# Reading the Interface: A Nanobody on a Bacterial UPF0033 Domain Protein

The surface to picture is a compact patch on the target, a bacterial UPF0033 domain-containing protein. Leu7 and Asp8 sit at the end of a strand, a loop carries His10, Arg11, Leu12 and Pro15, and a helix follows with Leu16, Ile19, Arg20, Gln22, Asp23, Arg24 and Gln27. The patch is therefore mixed. Leucines and an isoleucine give it a greasy core, three arginines add positive charge, and two aspartates supply negative charge.

The binder is a nanobody, a single antibody domain that reaches its target mostly through three loops, CDR1, CDR2 and CDR3. Residues are counted straight along each chain, not by an antibody numbering scheme.

Structures and effects alike are computed by a structure-prediction model, and no experiment has confirmed any of them.

Target: MSQRHVLDCHRLLCPLPVIRVQDRVAQLAPGDELEAVCTDSGALSDIPAWCRLNGHQVLETRENDGEYVVVLRVGGDPA

Starting nanobody: EVQLVESGGGLVQAGGSLRLSCVASGITISHDFMAWYRQPPGNERDWVATIWRDRLYYADSVKGRFTVSRDNAKNTLYLQMNSLEPEDTATYYCWDYDNDIWGQGTLVTVSS

The two are predicted to dock like this:
């Protein structure tokens, strides 16, 4: 059963949002979702790039009022 | 009251080593998310290394040459810099994310 988790990445400067996402994803199971809420606009390119390299799926990106949000689904090892 | 103070910067020849210190006052940094950043002359601030709990992270450009560590008894964050190159020339800043404070910076100049 998948769950969506919210990760606070406010005020983290590039590339630290990706590092915090990486650390959190290591604790999640395939199919779980993570919503990373960032204030560095670089997160909209850095997190999706990390997801592609590591087999995770970007479900959504949002930008609103100085927040940049990336929602990802944790990929499984062979998939 | 609450501050981070960097020290240990200076002029060093390429291939040399320096150890930077970041001493915290008014706060305890033992579990904080902390980072070293550097700002080369005329350029934007670049991330160097991060320590969080027992995890260490490094920029590709410094991996294998720099080591970040923390001494909780001395309330101090360190950056050991080995095999220094001219492109490492920058002002180095200590940052505590949890308390949202920066140090004043310490200048490192690496000559060829």
């Amino acid at each position: 059963m998948s769950q969506r988790h919210v990760l606070d990445c406010h005020r983290l400067l590039c590339p630290l949002p990706v590092i915090r996402v990486q650390d959190r994803v290591a604790q999640l199971a395939p199919g779980d979702e993570l919503e990373a809420v960032c204030t560095d606009s670089g997160a909209l390119s850095d997190i999706p790039a990390w997801c592609r390299l590591n087999g995770h799926q970007v479900l959504e990106t949002r930008e609103n009022d100085g927040e940049y949000v990336v929602v990802l689904r944790v990929g499984g090892d062979p998939a | 009251e609450v501050q981070l103070v960097e020290s240990g910067g200076g002029l060093v020849q390429a291939g040399g080593s320096l150890r930077l210190s970041c001493v915290a006052s008014g706060i305890t940094i033992s579990h904080d998310f902390m980072a070293w950043y550097r700002q080369p002359p005329g350029n934007e601030r670049d991330w160097v290394a991060t320590i969080w709990r027992d995890r260490l992270y490094y920029a590709d450009s410094v991996k294998g040459r720099f080591t970040v560590s923390r001494d909780n008894a001395k309330n101090t964050l360190y950056l050991q810099m080995n095999s220094l190159e001219p492109e490492d020339t920058a002002t180095y800043y200590c940052w505590d994310y949890d308390n949202d404070i920066w140090g004043q910076g310490t200048l490192v100049t690496v000559s060829s």

In the starting design, the model doesn't settle on a reliable placement for the nanobody, so its contacts can't be read. That design is the first baseline. Each trial changes the current baseline, and a variant replaces it only if it is predicted to be better.

## Trial 1: F33V/A35L

Both mutations fall in the nanobody's CDR1. Phe33 gives up its aromatic ring for the smaller Val, while Ala35 grows into Leu. With no dependable pose, there is no telling what either old residue touches.

The pair is expected to reduce affinity, and the baseline stays. The variant has no reliable pose either, so the contacts offer no explanation, and the two changes can't be separated.

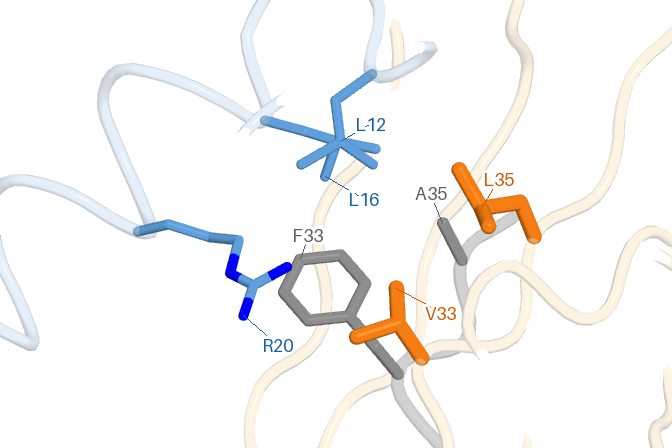
Close-up of F33V/A35L, with the old side chains gray, the new ones orange, and target residues Leu12, Leu16 and Arg20 blue. These views use one predicted model apiece and draw its polar contacts as dashes; the description keeps to bonds found in a majority of the models.

## Trial 2: W52G/Y97D

Here two large aromatic residues of the nanobody are replaced, Trp52 in CDR2 by Gly and Tyr97 in CDR3 by Asp. Their contacts in the baseline are still unknown.

Affinity is expected to fall, and the baseline is kept. The new placement is no more trustworthy than the old. One plausible reason is the loss of two broad aromatic surfaces at once, though nothing here shows which loss matters more.

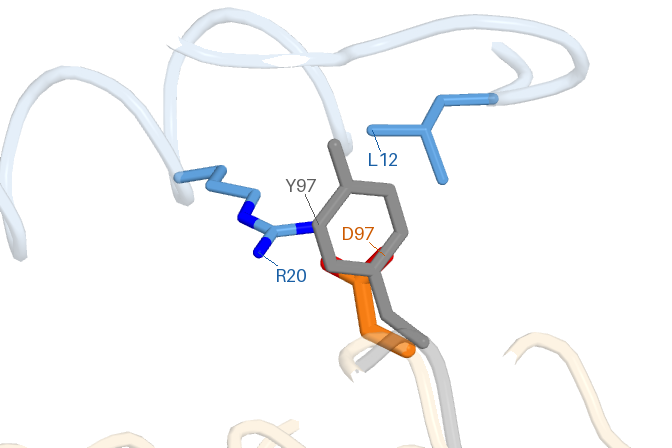
Close-up of Y97D, the old binder laid onto the new pose, with target residues Leu12 and Arg20.

## Trial 3: L56P

A single mutation in CDR2 turns the nanobody's Leu56 into Pro. What Leu56 does in the baseline can't be read.

This mutation is expected to enhance affinity, so the L56P design becomes the baseline. The model now arrives at a readable pose, yet Pro56 itself makes no lasting contact with the target. Any benefit is therefore probably indirect. Proline is stiffer than leucine and may steady the loop, but the contacts don't prove it.

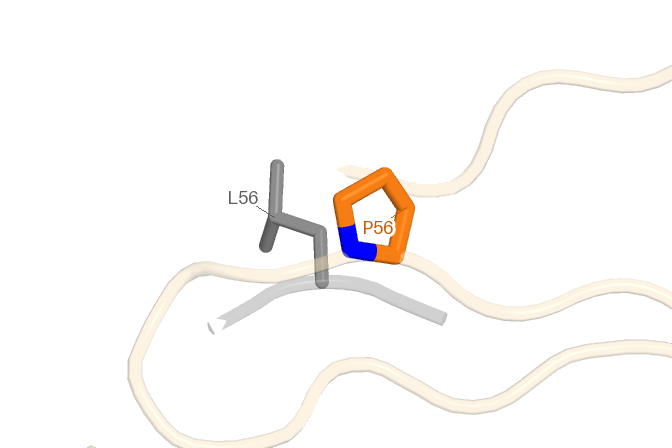
Close-up of L56P, where no target residue is close enough to be drawn.

## Trial 4: Y57F/Y97S

With a pose to read, the old contacts come into view. Tyr57, in CDR2, rests against the target's Ile19. Tyr97, in CDR3, does much more: its side chain hydrogen-bonds to the backbone of His10, its own backbone hydrogen-bonds to Arg11, and it touches Arg11, Leu12 and Arg20, with a further hydrogen bond to Arg20. The trial makes these residues Phe and Ser.

The double mutant is expected to reduce affinity and is not carried forward. Its pose is unreliable, so the new contacts are unknown. Serine is far smaller than tyrosine and probably can't cover the same ground, but this trial alone can't divide the blame.

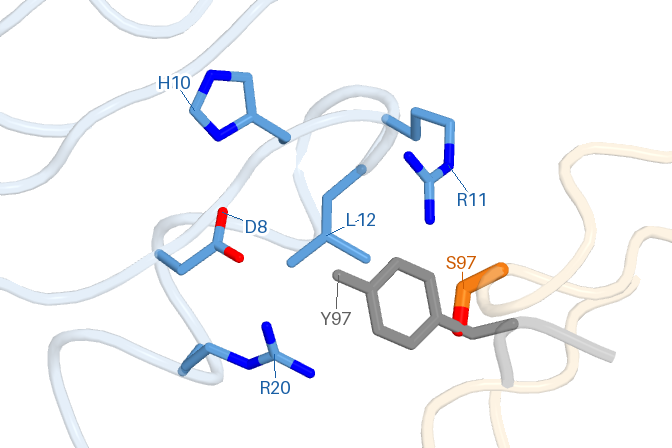
Close-up of Y97S, with target residues Asp8, His10, Arg11, Leu12 and Arg20.

## Trial 5: R53L/Y57V

Both mutations are in CDR2. Arg53 forms a salt bridge with the target's Asp23, and Tyr57 again lies against Ile19. Leu and Val take their places.

A loss of affinity is predicted, and the baseline holds. No trustworthy contacts can be listed for either new residue. A likely contributor is charge, since leucine can't form a salt bridge with Asp23. The share due to Val57 remains open.

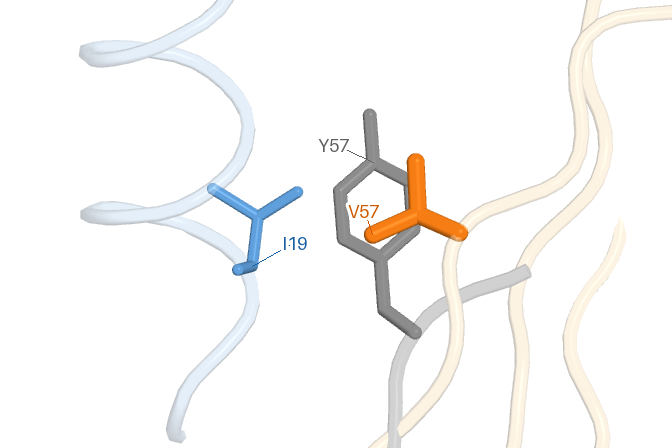
Close-up of Y57V, with target residue Ile19.

## Trial 6: Y97S

This is the CDR3 mutation from trial 4 on its own. Tyr97 still holds its hydrogen bonds to the His10 backbone, Arg11 and Arg20, along with its contacts to Arg11, Leu12 and Arg20.

Alone, Y97S is expected to reduce affinity, and the baseline is unchanged. Once more the model loses its grip on the pose. The inference is now firmer that a small, non-aromatic side chain is a poor substitute for Tyr97. The Y57F mutation in trial 4 is neither blamed nor cleared.

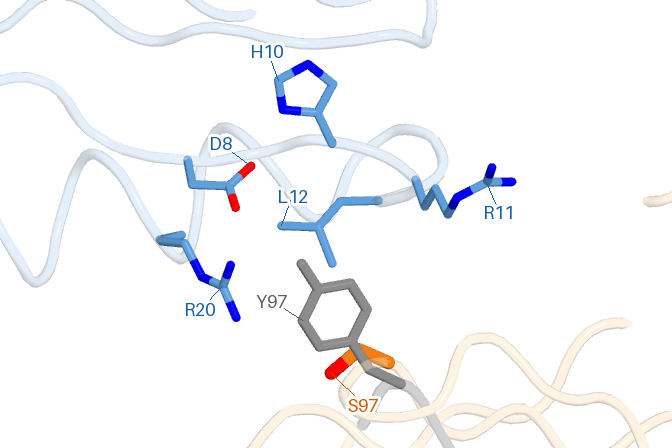
Close-up of Y97S as a single mutation, with target residues Asp8, His10, Arg11, Leu12 and Arg20.

## Trial 7: Y97W

The same Tyr97, with the same web of contacts to His10, Arg11, Leu12 and Arg20, now becomes Trp, which is also aromatic but larger.

Affinity is expected to drop sharply, and the baseline remains. With no dependable pose, the new contacts can't be listed. Missing aromaticity can't be the reason this time. Perhaps the extra bulk doesn't fit this particular baseline, but that is only a guess.

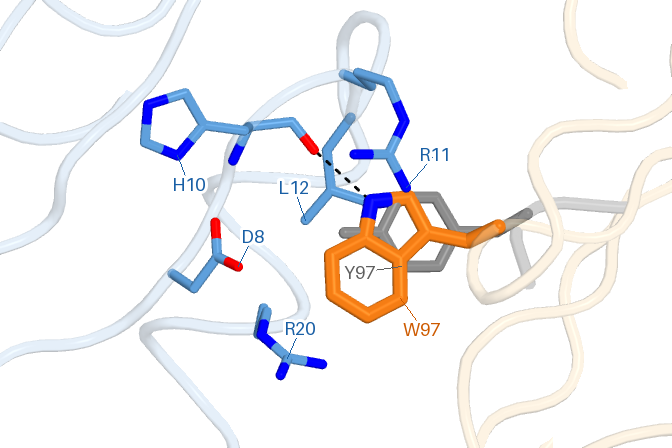
Close-up of Y97W, with target residues Asp8, His10, Arg11, Leu12 and Arg20.

## Trial 8: F33L/D100N

Phe33, in CDR1, nestles against Leu12, Leu16 and Arg20 of the target. Asp100, in CDR3, touches Arg11 and forms a salt bridge with it. The mutations bring in Leu and Asn.

The pair is expected to leave affinity essentially unchanged, so the baseline is not replaced. Leu33 keeps only light contact with the same three residues, while Asn100 still touches Arg11 and hydrogen-bonds to it. Both replacements plausibly preserve enough character, one greasy and the other polar. Even so, a small gain at one position could be hiding a small loss at the other.

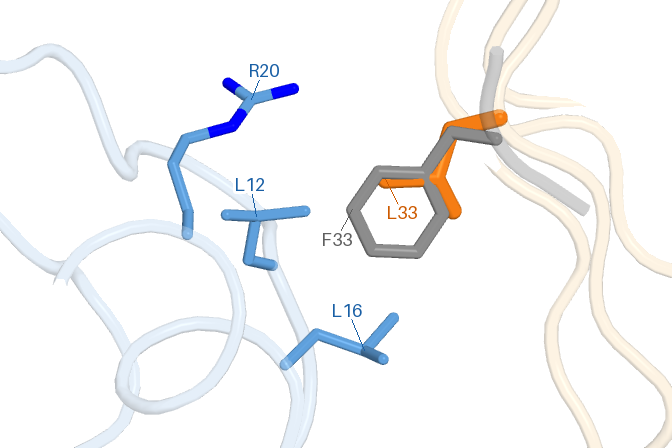
Close-up of F33L, with target residues Leu12, Leu16 and Arg20.

## Trial 9: T50M

Thr50 sits in CDR2 and makes contact with the target's Leu16. Met is longer and greasier.

The mutation is expected to reduce affinity, and the baseline survives. That may seem odd beside a leucine, where more greasy surface might be thought to help. The variant's pose is too uncertain to read, but methionine's extra length may be hard to accommodate.

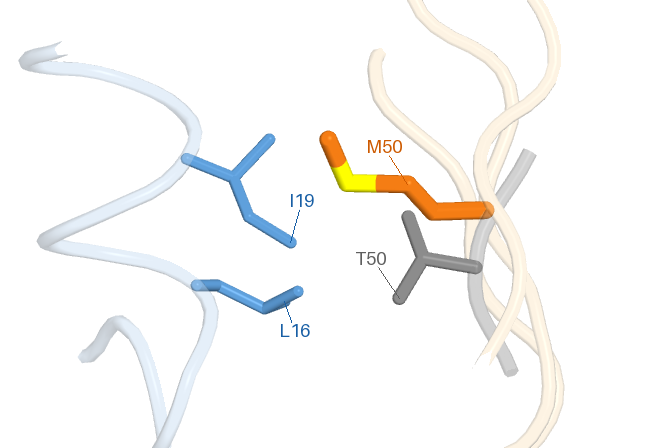
Close-up of T50M, with target residues Leu16 and Ile19.

## Trial 10: Y97W/D100G

Two CDR3 residues change together. Tyr97 has its hydrogen bonds and contacts across His10, Arg11, Leu12 and Arg20, and Asp100 has its salt bridge with Arg11. They become Trp and Gly.

A large loss of affinity is predicted, and the baseline stays. No contacts can be trusted in the variant. Y97W alone already brings a large predicted loss in this baseline, so the cost of D100G can't be isolated, although glycine certainly can't replace the salt bridge.

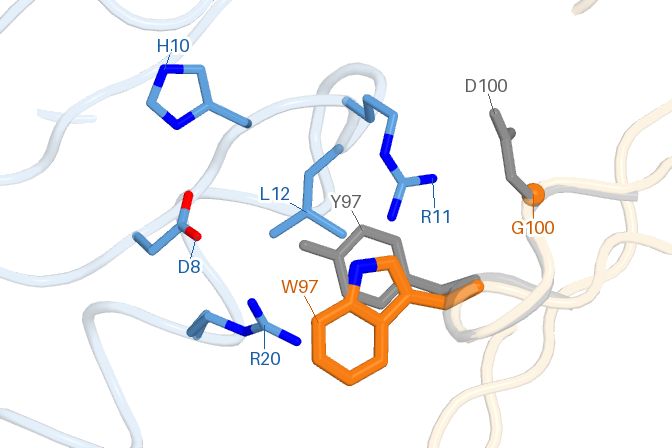
Close-up of Y97W/D100G, the variant laid onto the earlier design's pose, with target residues Asp8, His10, Arg11, Leu12 and Arg20.

## Trial 11: F33D/Y97G

Phe33 covers Leu12, Leu16 and Arg20, and Tyr97 anchors CDR3 on His10, Arg11, Leu12 and Arg20. The mutations put Asp at the first position and Gly at the second.

The double mutant is expected to reduce affinity severely and is set aside. Its placement is unreliable. A reasonable inference is that the interface gives up two aromatic surfaces together, but the trial doesn't apportion the damage.

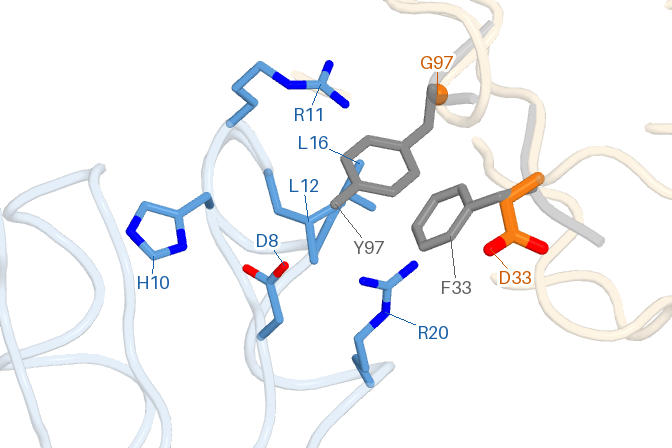
Close-up of F33D/Y97G, the variant laid onto the earlier design's pose, with target residues Asp8, His10, Arg11, Leu12, Leu16 and Arg20.

## Trial 12: Y57H/Y97W

Tyr57 touches Ile19 from CDR2, and Tyr97 makes its familiar contacts from CDR3. The first becomes His and the second Trp.

Together they are expected to enhance affinity greatly, and this design becomes the baseline. His57 keeps Ile19 and adds contact and a hydrogen bond with Asp23. Trp97 retains the hydrogen bonds to the His10 backbone and, through its own backbone, to Arg11. It touches Asp8, Cys9, Arg11, Leu12 and Arg20, though the hydrogen bond to Arg20 is gone.

Neighbors shift too. Thr50 gains contact with Ile19, Trp52 trades Ile19 for Arg24, and Tyr37 loses Leu13. Arg53 gives up its salt bridge with Asp23 and ends up near the like-charged Arg24. Since Y97W alone is predicted to do badly in the previous baseline, the gain appears to depend on the combination. Histidine's polar contact with Asp23 may be part of it, but Y57H is never tested alone.

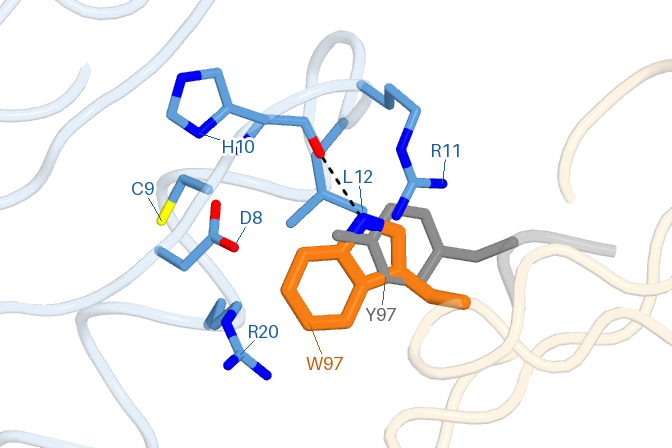
Close-up of Y97W, with target residues Asp8, Cys9, His10, Arg11, Leu12 and Arg20.

## Trial 13: D32H/R55M

Asp32, in CDR1, has no lasting contact with the target. Arg55, in CDR2, touches Asp23 and forms a salt bridge with it. The replacements are His and Met.

The pair is expected to enhance affinity, and the baseline moves forward with both mutations. His32 still makes no lasting contact, and Met55 touches Asp23 without the salt bridge. On paper that is a loss, so the contacts don't explain the gain. Nor can it be assigned to either mutation.

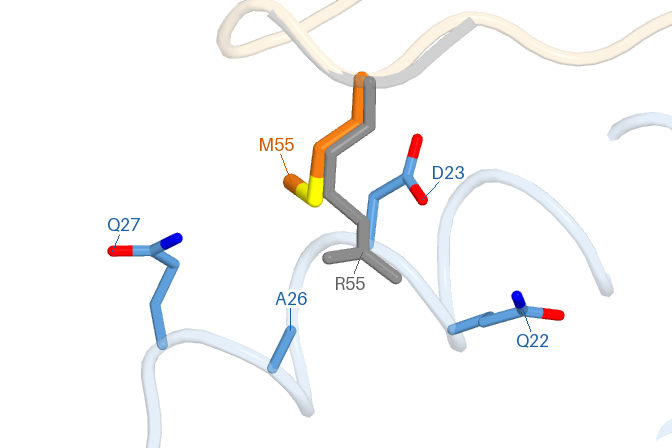
Close-up of R55M, with target residues Gln22, Asp23, Ala26 and Gln27.

## Trial 14: T50M

The mutation from trial 9 returns in a new setting, where Thr50 touches both Leu16 and Ile19.

It is expected to reduce affinity here as well, leaving the baseline alone. Met50 keeps both contacts, but the nanobody's Tyr37, a framework residue, loses its own contact with Leu16. The larger side chain may be crowding its neighbor.

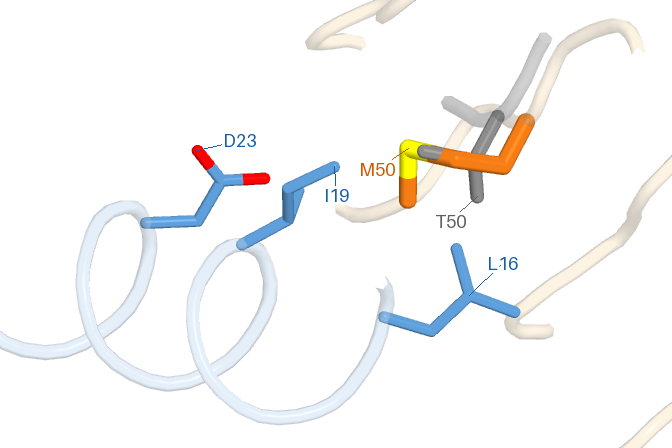
Close-up of T50M, with target residues Leu16, Ile19 and Asp23.

## Trial 15: T50M/D54H

T50M is now joined by a second CDR2 mutation, D54H. Thr50 touches Leu16 and Ile19, whereas Asp54 has no lasting contact.

Affinity is expected to suffer a large loss, and the baseline is retained. Met50 again touches Leu16 and Ile19, and His54 finds no steady partner. Because T50M alone is predicted to cost less in this same baseline, D54H seems to deepen the loss. The contacts don't show how.

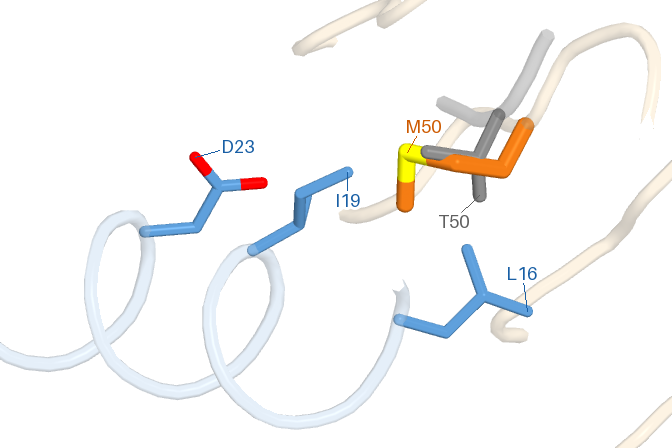
Close-up of T50M, with target residues Leu16, Ile19 and Asp23.

## Trial 16: D100F

Asp100 touches Arg11 and pairs with its positive charge. Phe offers an aromatic ring and no charge.

A steep fall in affinity is predicted, and the baseline stands. Phe100 still touches Arg11, but the salt bridge disappears, and nearby Trp97 loses both its contact and its backbone hydrogen bond with Arg11. The likely reason is that contact alone doesn't make up for a charged partner.

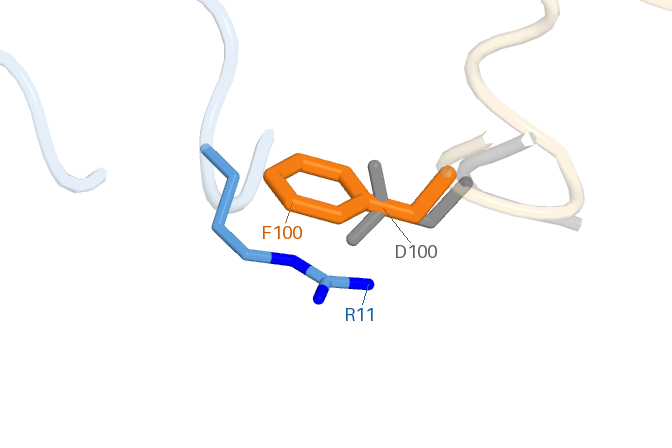
Close-up of D100F, with target residue Arg11.

## Trial 17: F33S/R53S

Phe33 covers Leu12, Leu16 and Arg20. Arg53 touches Gln27 while sitting near the like-charged Arg24. Both become Ser.

The double mutant is expected to reduce affinity greatly, and the baseline is not replaced. The model no longer gives a reliable pose. Serine is probably too small and polar to replace Phe33 against the leucines, but the part played by Arg53 can't be separated.

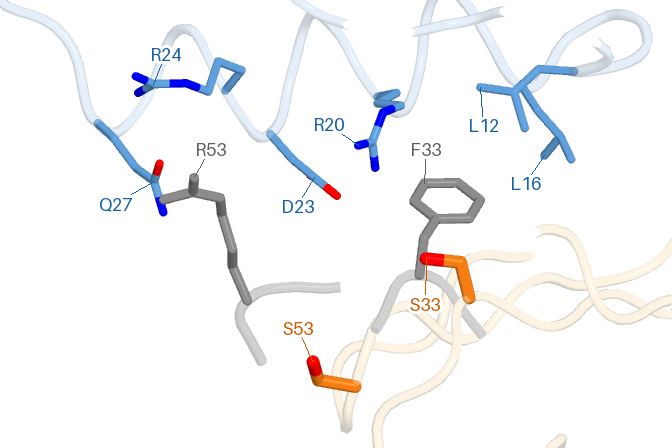
Close-up of F33S/R53S, with target residues Leu12, Leu16, Arg20, Asp23, Arg24 and Gln27.

## The best design

The overall best is the design from trial 13, which carries D32H, R55M, L56P, Y57H and Y97W. Compared with the start, it is expected to enhance affinity greatly, and its interface is modelled with moderate confidence.

Final nanobody: EVQLVESGGGLVQAGGSLRLSCVASGITISHHFMAWYRQPPGNERDWVATIWRDMPHYADSVKGRFTVSRDNAKNTLYLQMNSLEPEDTATYYCWDWDNDIWGQGTLVTVSS

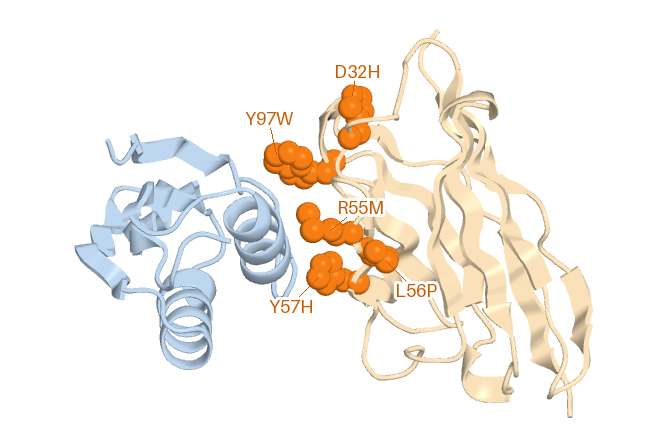
The whole final complex, target pale blue and binder pale orange, with the side chains that differ from the start as orange spheres.

## What this target wants from a binder

The predictions favor a broad aromatic side chain at position 97, reaching across Arg11, Leu12 and Arg20 and hydrogen-bonding to the His10 backbone. Ser is predicted to cost affinity there even as a single change, and Asp and Gly appear only in losing pairs. Trp is favored alongside His57 but not with Tyr57, so these two positions are best considered together. His57 also offers Asp23 a polar partner.

At position 33, the greasy ground of Leu12 and Leu16 favors Phe. Leu may be tolerated, while Val, Asp and Ser all occur in losing pairs, which makes them doubtful rather than excluded. Position 100 should answer the positive charge of Arg11. Asp does so, Asn may suffice, and Phe is predicted to be a poor choice.

Position 50 favors the compact Thr over Met, a preference that holds in two different baselines. Pro56 is supported by a single-mutation trial despite touching nothing. Met55 and His32 are favored only as a pair, and Asp54 looks better left alone.

The broader lesson is to match greasy with greasy and charge with opposite charge, but not to count contacts as proof. Here a lost salt bridge accompanies a predicted gain, and a mutation that fails in one baseline belongs to a winning pair in another.